The starting design was a 119-residue nanobody that lay across both helices and strands of a periplasmic protein from Nautilia, possibly a single domain of it.

Target: MKKIFSLSILVIFAFAFNVNQTYTCETLGLSFKENNKTYNIPNNEKTKAQLQKTLKALYAVKIKPQDKSLVIYVDNKSDTLDFVKMVDNKVPLYKTKASDLFILTDPKSSQIGISIPAQKMIIYYQCK

Starting nanobody: QVQLAETGGGLVQPGGARTLSCAASESIEDFYFIGWYRQAPGKPRELVAEISSDGRTNYGDSLKGRFTISRDNAANTVNLQMNNLAPEDTALYYCNARTIVDLRLHHYWGQGTQVTVSS

The two are predicted to dock like this:
């Protein structure tokens, strides 16, 4: 009986983000809203240097999902975000204790969004 | 403080052409968006044209084809070529730039240059 082989494969495919694994995330760009219009700044060859200056340490971050929380690493500092809810029944949402920053993690795409509501801004990342 | 200076306004006859220029006190490559808005008396300010840091352009409704925005990195200017001008184009034209500093959006406006199309 080859049950061990089947069980391991099925568990791996259930989540894009494994608990207690650290992922490196680089920005895909950012968006902001102004007067009900959304402006997008993609990360590409022409914008990379500008985005690095704007985002500084937030240009590339690391995350480590946990059971009911998410650890984010920015530069050499970390913060633990509390789980809030599943958005659209699929996407975990996390928040800082001050509720000034929110993180959505999308396990299907291995992407995250960092929302800064006070600035009407979202920074998008591809994780690996 | 970022400063924007418009030039090229004035009186022009219908069907005529004019180029507006916006000079910036900092490199225009530091702005995520830079462009032109206009405001006629009694009307709201409206987008004329803007260009993003990666070269994407947006134009106000019905202005594409008559108006062309371009950037000149060597001169550090953003230029608006206006063709086939009509009395409806009479307005105060403003340069506008947007950047993000400390994760906050900042707007900068010039003082404006008047374009008057004689009827």
């Amino acid at each position: 009986m080859k049950k061990i082989f089947s069980l391991s494969i099925l568990v791996i495919f259930a989540f894009a983000f494994n608990v207690n694994q650290t992922y490196t995330c680089e920005t895909l760009g950012l968006s902001f809203k102004e007067n009900n219009k959304t402006y997008n700044i993609p990360n590409n060859e022409k914008t990379k240097a500008q985005l690095q200056k704007t985002l500084k340490a937030l240009y590339a971050v690391k995350i480590k999902p946990q059971d009911k929380s998410l650890v984010i690493y920015v530069d050499n500092k970390s913060d633990t975000l509390d789980f809030v809810k599943m958005v659209d029944n699929k996407v975990p949402l996390y928040k800082t204790k001050a509720s000034d920053l929110f993180i959505l993690t999308d396990p299907k795409s291995s992407q995250i969004g960092i929302s800064i509501p006070a600035q009407k801004m979202i920074i998008y990342y591809q994780c690996k | 403080q970022v400063q924007l200076a418009e030039t090229g306004g004035g009186l022009v006859q219908p069907g005529g052409a004019r180029t507006l220029s916006c000079a910036a006190s900092e490199s225009i490559e530091d702005f995520y968006f830079i462009g032109w808005y206009r405001q006629a008396p009694g009307k709201p300010r409206e987008l004329v044209a803007e260009i993003s840091s990666d070269g994407r352009t947006n134009y106000g409704d019905s202005l594409k084809g008559r108006f062309t925005i371009s950037r000149d990195n060597a001169a550090n200017t953003v230029n608006l070529q206006m063709n086939n001008l009509a009395p409806e184009d009479t307005a105060l034209y403003y340069c506008n730039a947007r950047t993000i500093v400390d994760l906050r959006l900042h707007h900068y406006w010039g003082q404006g240059t008047q374009v008057t199309v004689s009827s």

Structures and outcomes here were all computed rather than measured, with each mutation judged by comparing predicted interfaces. Residues are numbered sequentially along each chain, not by an antibody scheme.

In CDR1, Y32 rested against target I41, Q50, L51 and T54, and F33 against target F32 and Y39. In CDR2, S53 and D54 hydrogen-bonded to target Q50 and N44. From CDR3, R98 formed a salt bridge with target E34, while I100 sat among target L30, F32, T54 and M121. Each trial was built on the best design so far, the parent.

Trial 1 combined Y32F, F33Y and H107S, and the modelled interaction got stronger. Binder F32 kept the tyrosine's packing but gave up its hydrogen bonds to target Q50 and T54. Y33 traded contact with target F32 for I41 and hydrogen-bonded to the backbone of target N40, while S107 lost the histidine's hydrogen bond to target E34. The new backbone bond may have helped, though no mutation was isolated. All three were carried forward.

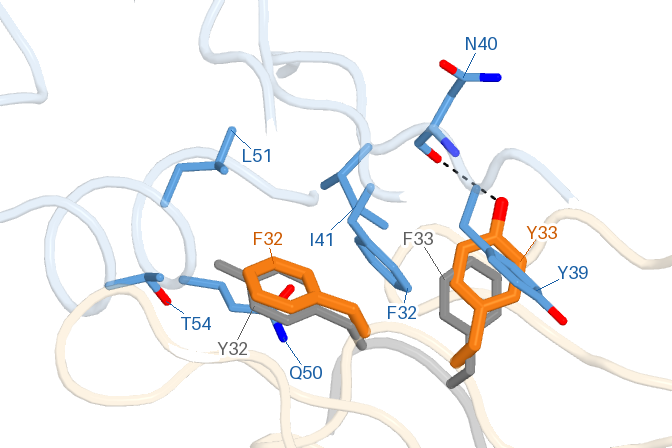
Y32F and F33Y near target F32, Y39, N40, I41 and T54, with old side chains gray, new ones orange and target residues blue. Here and below, any dashes link polar atoms that lie close in one sampled model; only those that persist from model to model count as bonds in the text.

Trial 2, D30A in CDR1, ranked about the same, and the parent stayed. A salt bridge to target K53 gave way to a backbone hydrogen bond with target Q50, suggesting that the charge pair was dispensable.

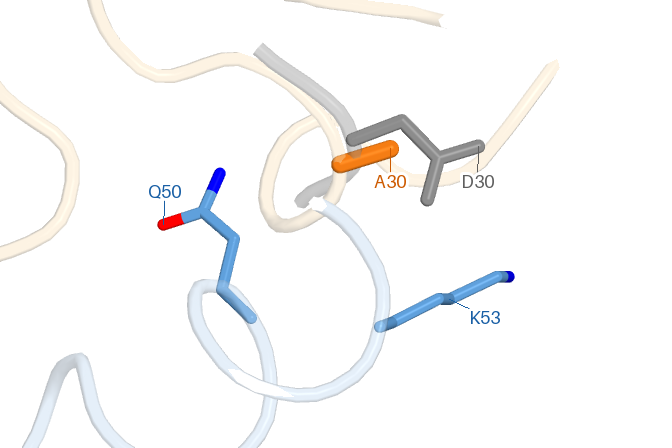
D30A with target Q50 and K53.

In trial 3, E50L ranked far worse. This CDR2 glutamate had formed a salt bridge with target K37, and without it the nanobody could not be placed reliably. Leucine offers a lysine no countercharge, which probably explains the loss.

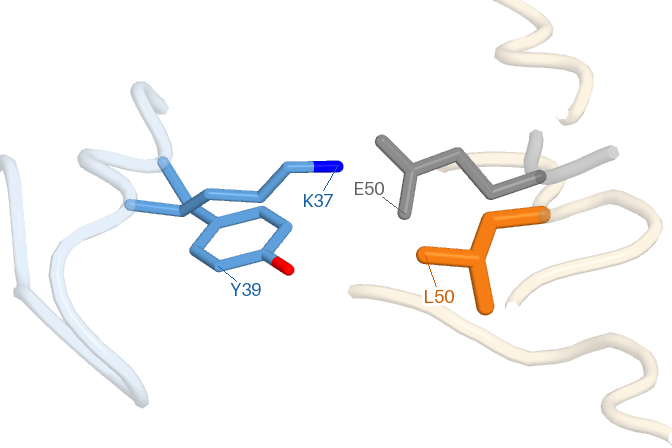
E50L with target K37 and Y39.

Trial 4 made D54N, and predicted affinity decreased sharply, leaving no dependable binding mode. The aspartate had hydrogen-bonded to target N44 and lain against K46 and T47. Asparagine is nearly the same size, so the negative charge, close to a lysine, seems to have mattered.

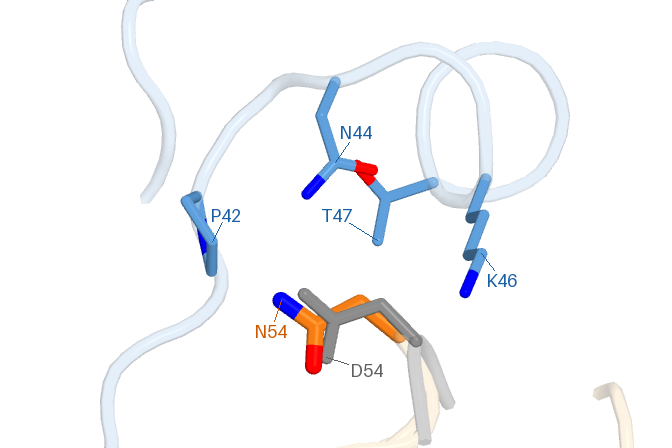
D54N, laid onto the parent's pose, with target P42, N44, K46 and T47.

With F32M and D54G in trial 5, the modelled interaction became much weaker and the pose uncertain. Methionine replaced the flat ring that had met target I41, Q50, L51 and T54, and glycine removed the side chain bonded to target N44. Either could have been responsible.

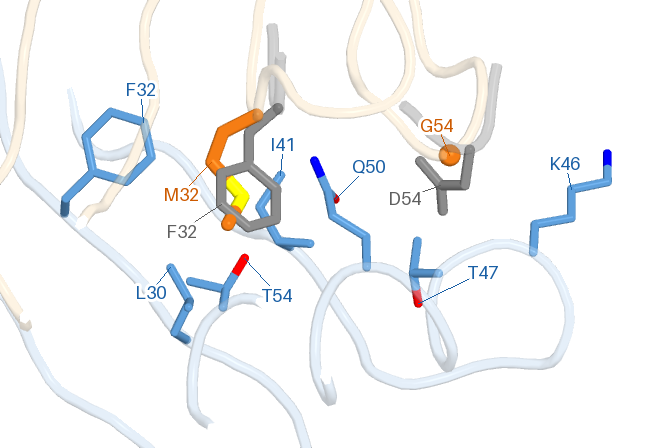
F32M and D54G with target I41, K46, T47, Q50 and T54.

I100D, in trial 6, ranked far below the parent. The isoleucine had occupied the largely nonpolar patch of target L30, F32, T54 and M121, and the variant found no convincing placement. Burying a carboxylate there would presumably cost hydration with little in return.

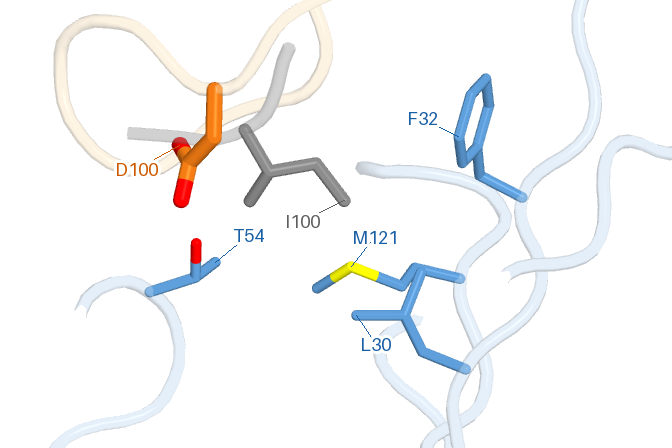
I100D, laid onto the parent's pose, with target L30, F32, T54 and M121.

Trial 7 brought together F31A, R104F and L105F, and predicted affinity fell steeply. In the parent, F31 bonded through its backbone to target Q50, R104 leaned on target Q119, and L105 touched target F32 and E34 and made a backbone bond to Q119. The variant's pose was too uncertain to say whether the lost ring or the added ones did the damage.

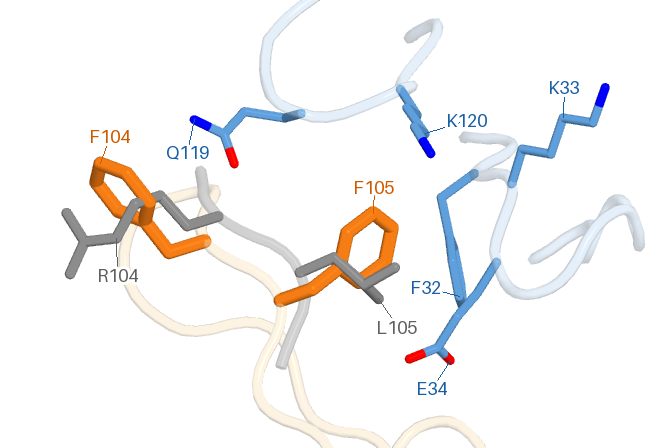
L105F and R104F with target F32, K33, E34, Q119 and K120.

Trial 8 was I100L, which ranked far worse. Leucine still reached target L30, T54 and M121 but lost target F32, which the binder's own F32 now touched. Since the two side chains differ only in branching, the patch appeared to select for shape as well as hydrophobicity.

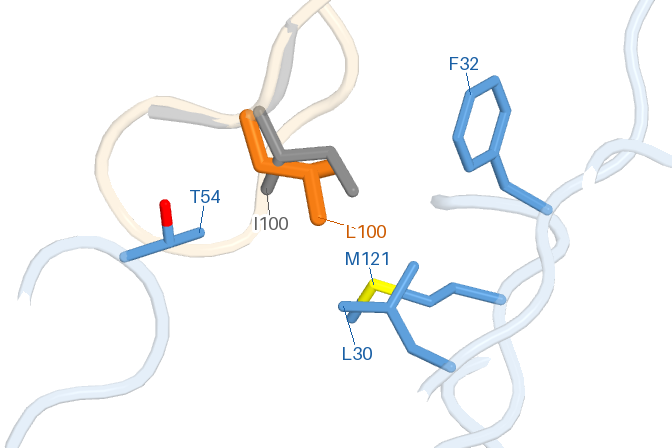
I100L with target L30, F32, T54 and M121.

In trial 9, L105P increased predicted affinity and joined the parent. Proline kept the contact with target F32 and lay against Q119, giving up the backbone hydrogen bond to Q119 and the contact with target E34. The contacts do not explain the gain, but proline may have stiffened CDR3 in a suitable conformation.

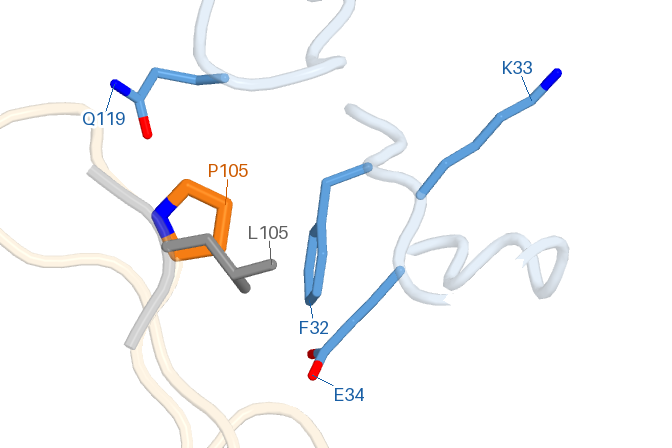
L105P with target F32, K33, E34 and Q119.

Trial 10 paired F32S with D54L, and the modelled interaction weakened greatly, with no trustworthy pose. Serine could hardly cover the surface the ring had covered at target I41 and L51, and leucine could not hydrogen-bond to target N44. Their separate costs remained unknown.

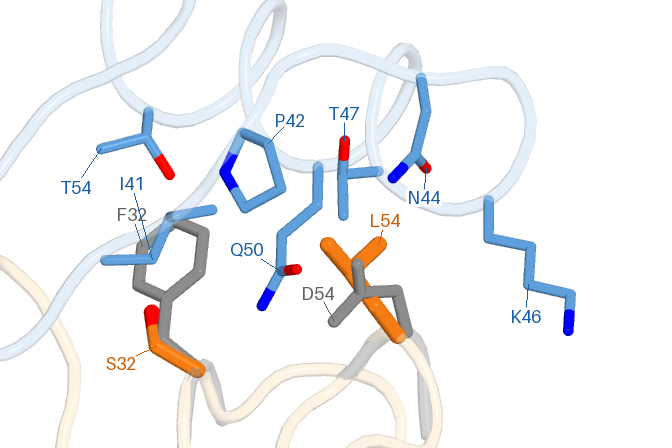
F32S and D54L, laid onto the parent's pose, with target I41, N44, K46, T47, Q50 and T54.

E29R, F32Y and I100L together ranked worse in trial 11. R29 made a backbone bond to target Q50, which the glutamate had only grazed, and Y32 restored the hydrogen bonds to target Q50 and T54. L100 retained all the isoleucine's partners this time, but binder L103 shifted from target L58 and I116 to T54, and binder Y37 lost a hydrogen bond to target Y39. Given trial 8, I100L was the likeliest cause.

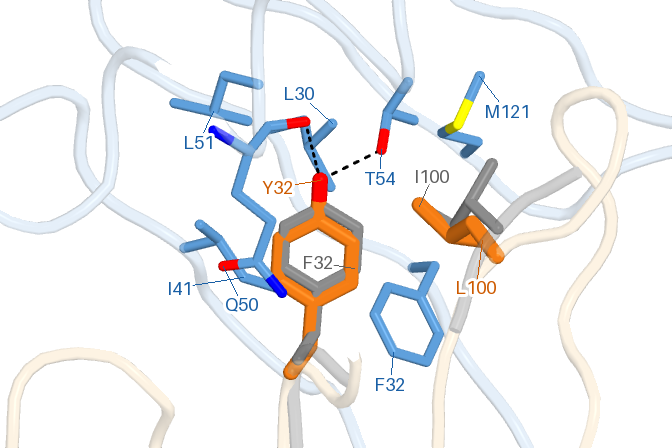
F32Y and I100L with target L30, F32, I41, Q50, T54 and M121.

Trial 12 made F32Y alone and left predicted affinity essentially unchanged, so phenylalanine stayed. The hydrogen bonds to target Q50 and T54 returned, while binder Y33 lost contact with target I41. The ring evidently counted for more than the hydroxyl, which also argued against F32Y causing the previous loss.

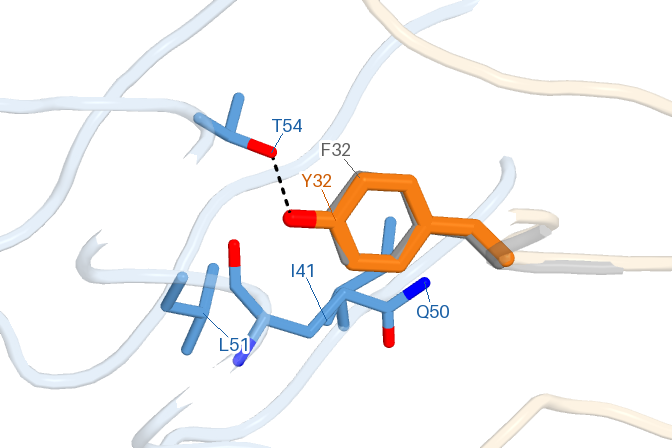
F32Y with target I41, Q50, L51 and T54.

For E50G with S53T, in trial 13, the ranking was far worse and the placement unreliable. Glycine removed the salt bridge to target K37, and threonine added a methyl group where serine had bonded to target Q50. Losing E50 had been enough in trial 3, so this said little about threonine.

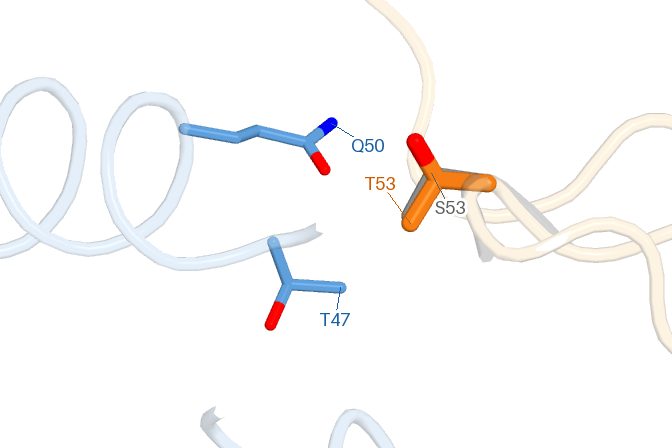
S53T, laid onto the parent's pose, with target T47 and Q50.

Trial 14 introduced F31S, E50W and D102Y, and predicted affinity dropped heavily, without a credible pose. F31 had made a backbone bond to target Q50, and D102 had only brushed target K56. Losing the salt bridge from E50 to target K37 was again a plausible cause, though not isolated.

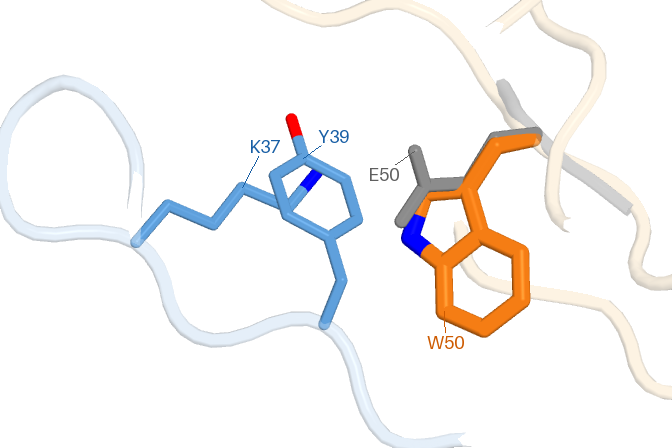
E50W, laid onto the parent's pose, with target K37 and Y39.

In trial 15, F32L, P105F and S107N made the modelled interaction far weaker. The variant lost the ring facing target I41 and L51, put a bulky group where proline had met target F32 and Q119, and enlarged a serine at the edge of target E34. Its pose was unresolved, and the blame could not be divided.

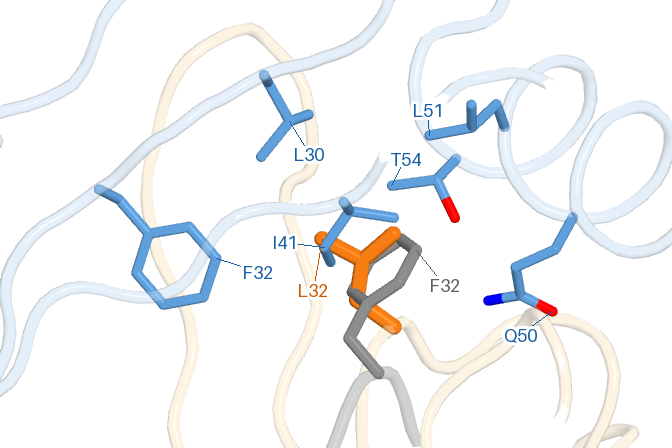
F32L with target L30, F32, I41, Q50, L51 and T54.

Trial 16, I34M with R98K, ranked better, and both entered the parent. Lysine preserved the salt bridge to target E34 and the packing against Y39, exchanging a hydrogen bond to Y39 for contact with target F32. Binder S107 also gained a hydrogen bond to target E34. The slimmer lysine may have fitted better between the aromatics, but M34, which like the isoleucine made no consistent target contact, could have helped indirectly.

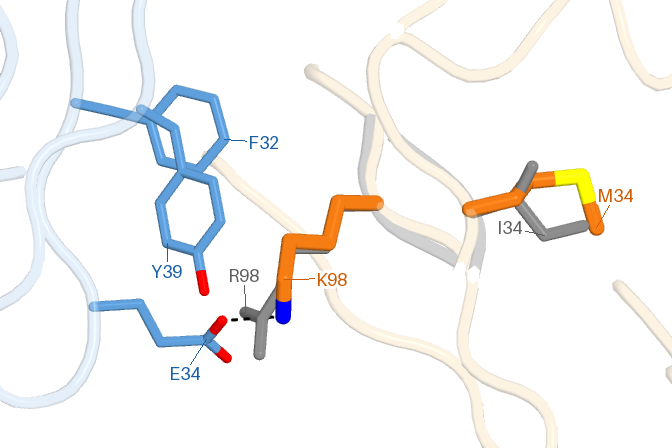
R98K and I34M with target F32, E34 and Y39.

With D30N in trial 17, predicted affinity decreased greatly. The nanobody adopted a different pose, with N30 skimming target N40 and P42 in place of the salt bridge to target K53. Alanine had been tolerated in an earlier parent, so loss of charge alone does not explain this result.

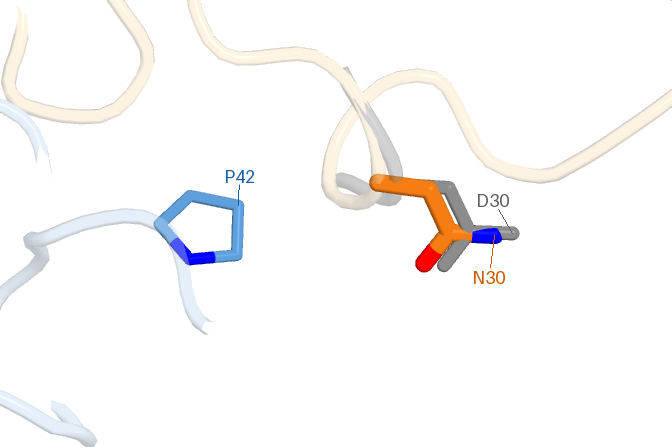
D30N near target P42, with the old binder laid onto the new pose.

The best design overall came from trial 16 and carried Y32F, F33Y, I34M, R98K, L105P and H107S. It ranked far better than the start, with a confidently predicted interface.

Final nanobody: QVQLAETGGGLVQPGGARTLSCAASESIEDFFYMGWYRQAPGKPRELVAEISSDGRTNYGDSLKGRFTISRDNAANTVNLQMNNLAPEDTALYYCNAKTIVDLRPHSYWGQGTQVTVSS

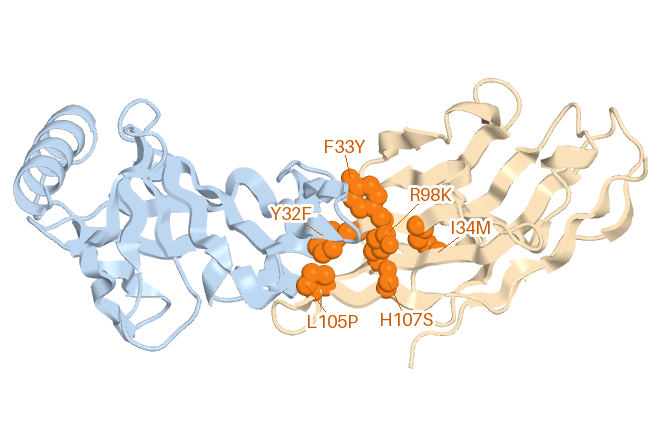
The final complex, with the target pale blue, the binder pale orange and side chains that differ from the start as orange spheres.

For this target, the predictions favor a hydrophobic centre with well-placed charges around it. The centre wants isoleucine at binder position 100, against target L30, F32, T54 and M121, and phenylalanine or tyrosine at 32, against target I41, Q50, L51 and T54. Compact proline suits 105. Tyrosine at 33, reaching the target N40 backbone, and a positive side chain at 98, paired with target E34, belong to the best design, though neither was tested alone.

Around that centre, the predictions favor keeping binder E50 opposite target K37 and binder D54 beside target N44 and K46, since every variant that replaced either ranked far worse. They argue against aspartate or leucine at 100 and asparagine at 30. Nonaromatic residues at 32 and phenylalanine at 105 also look risky, although they were seen only alongside other mutations.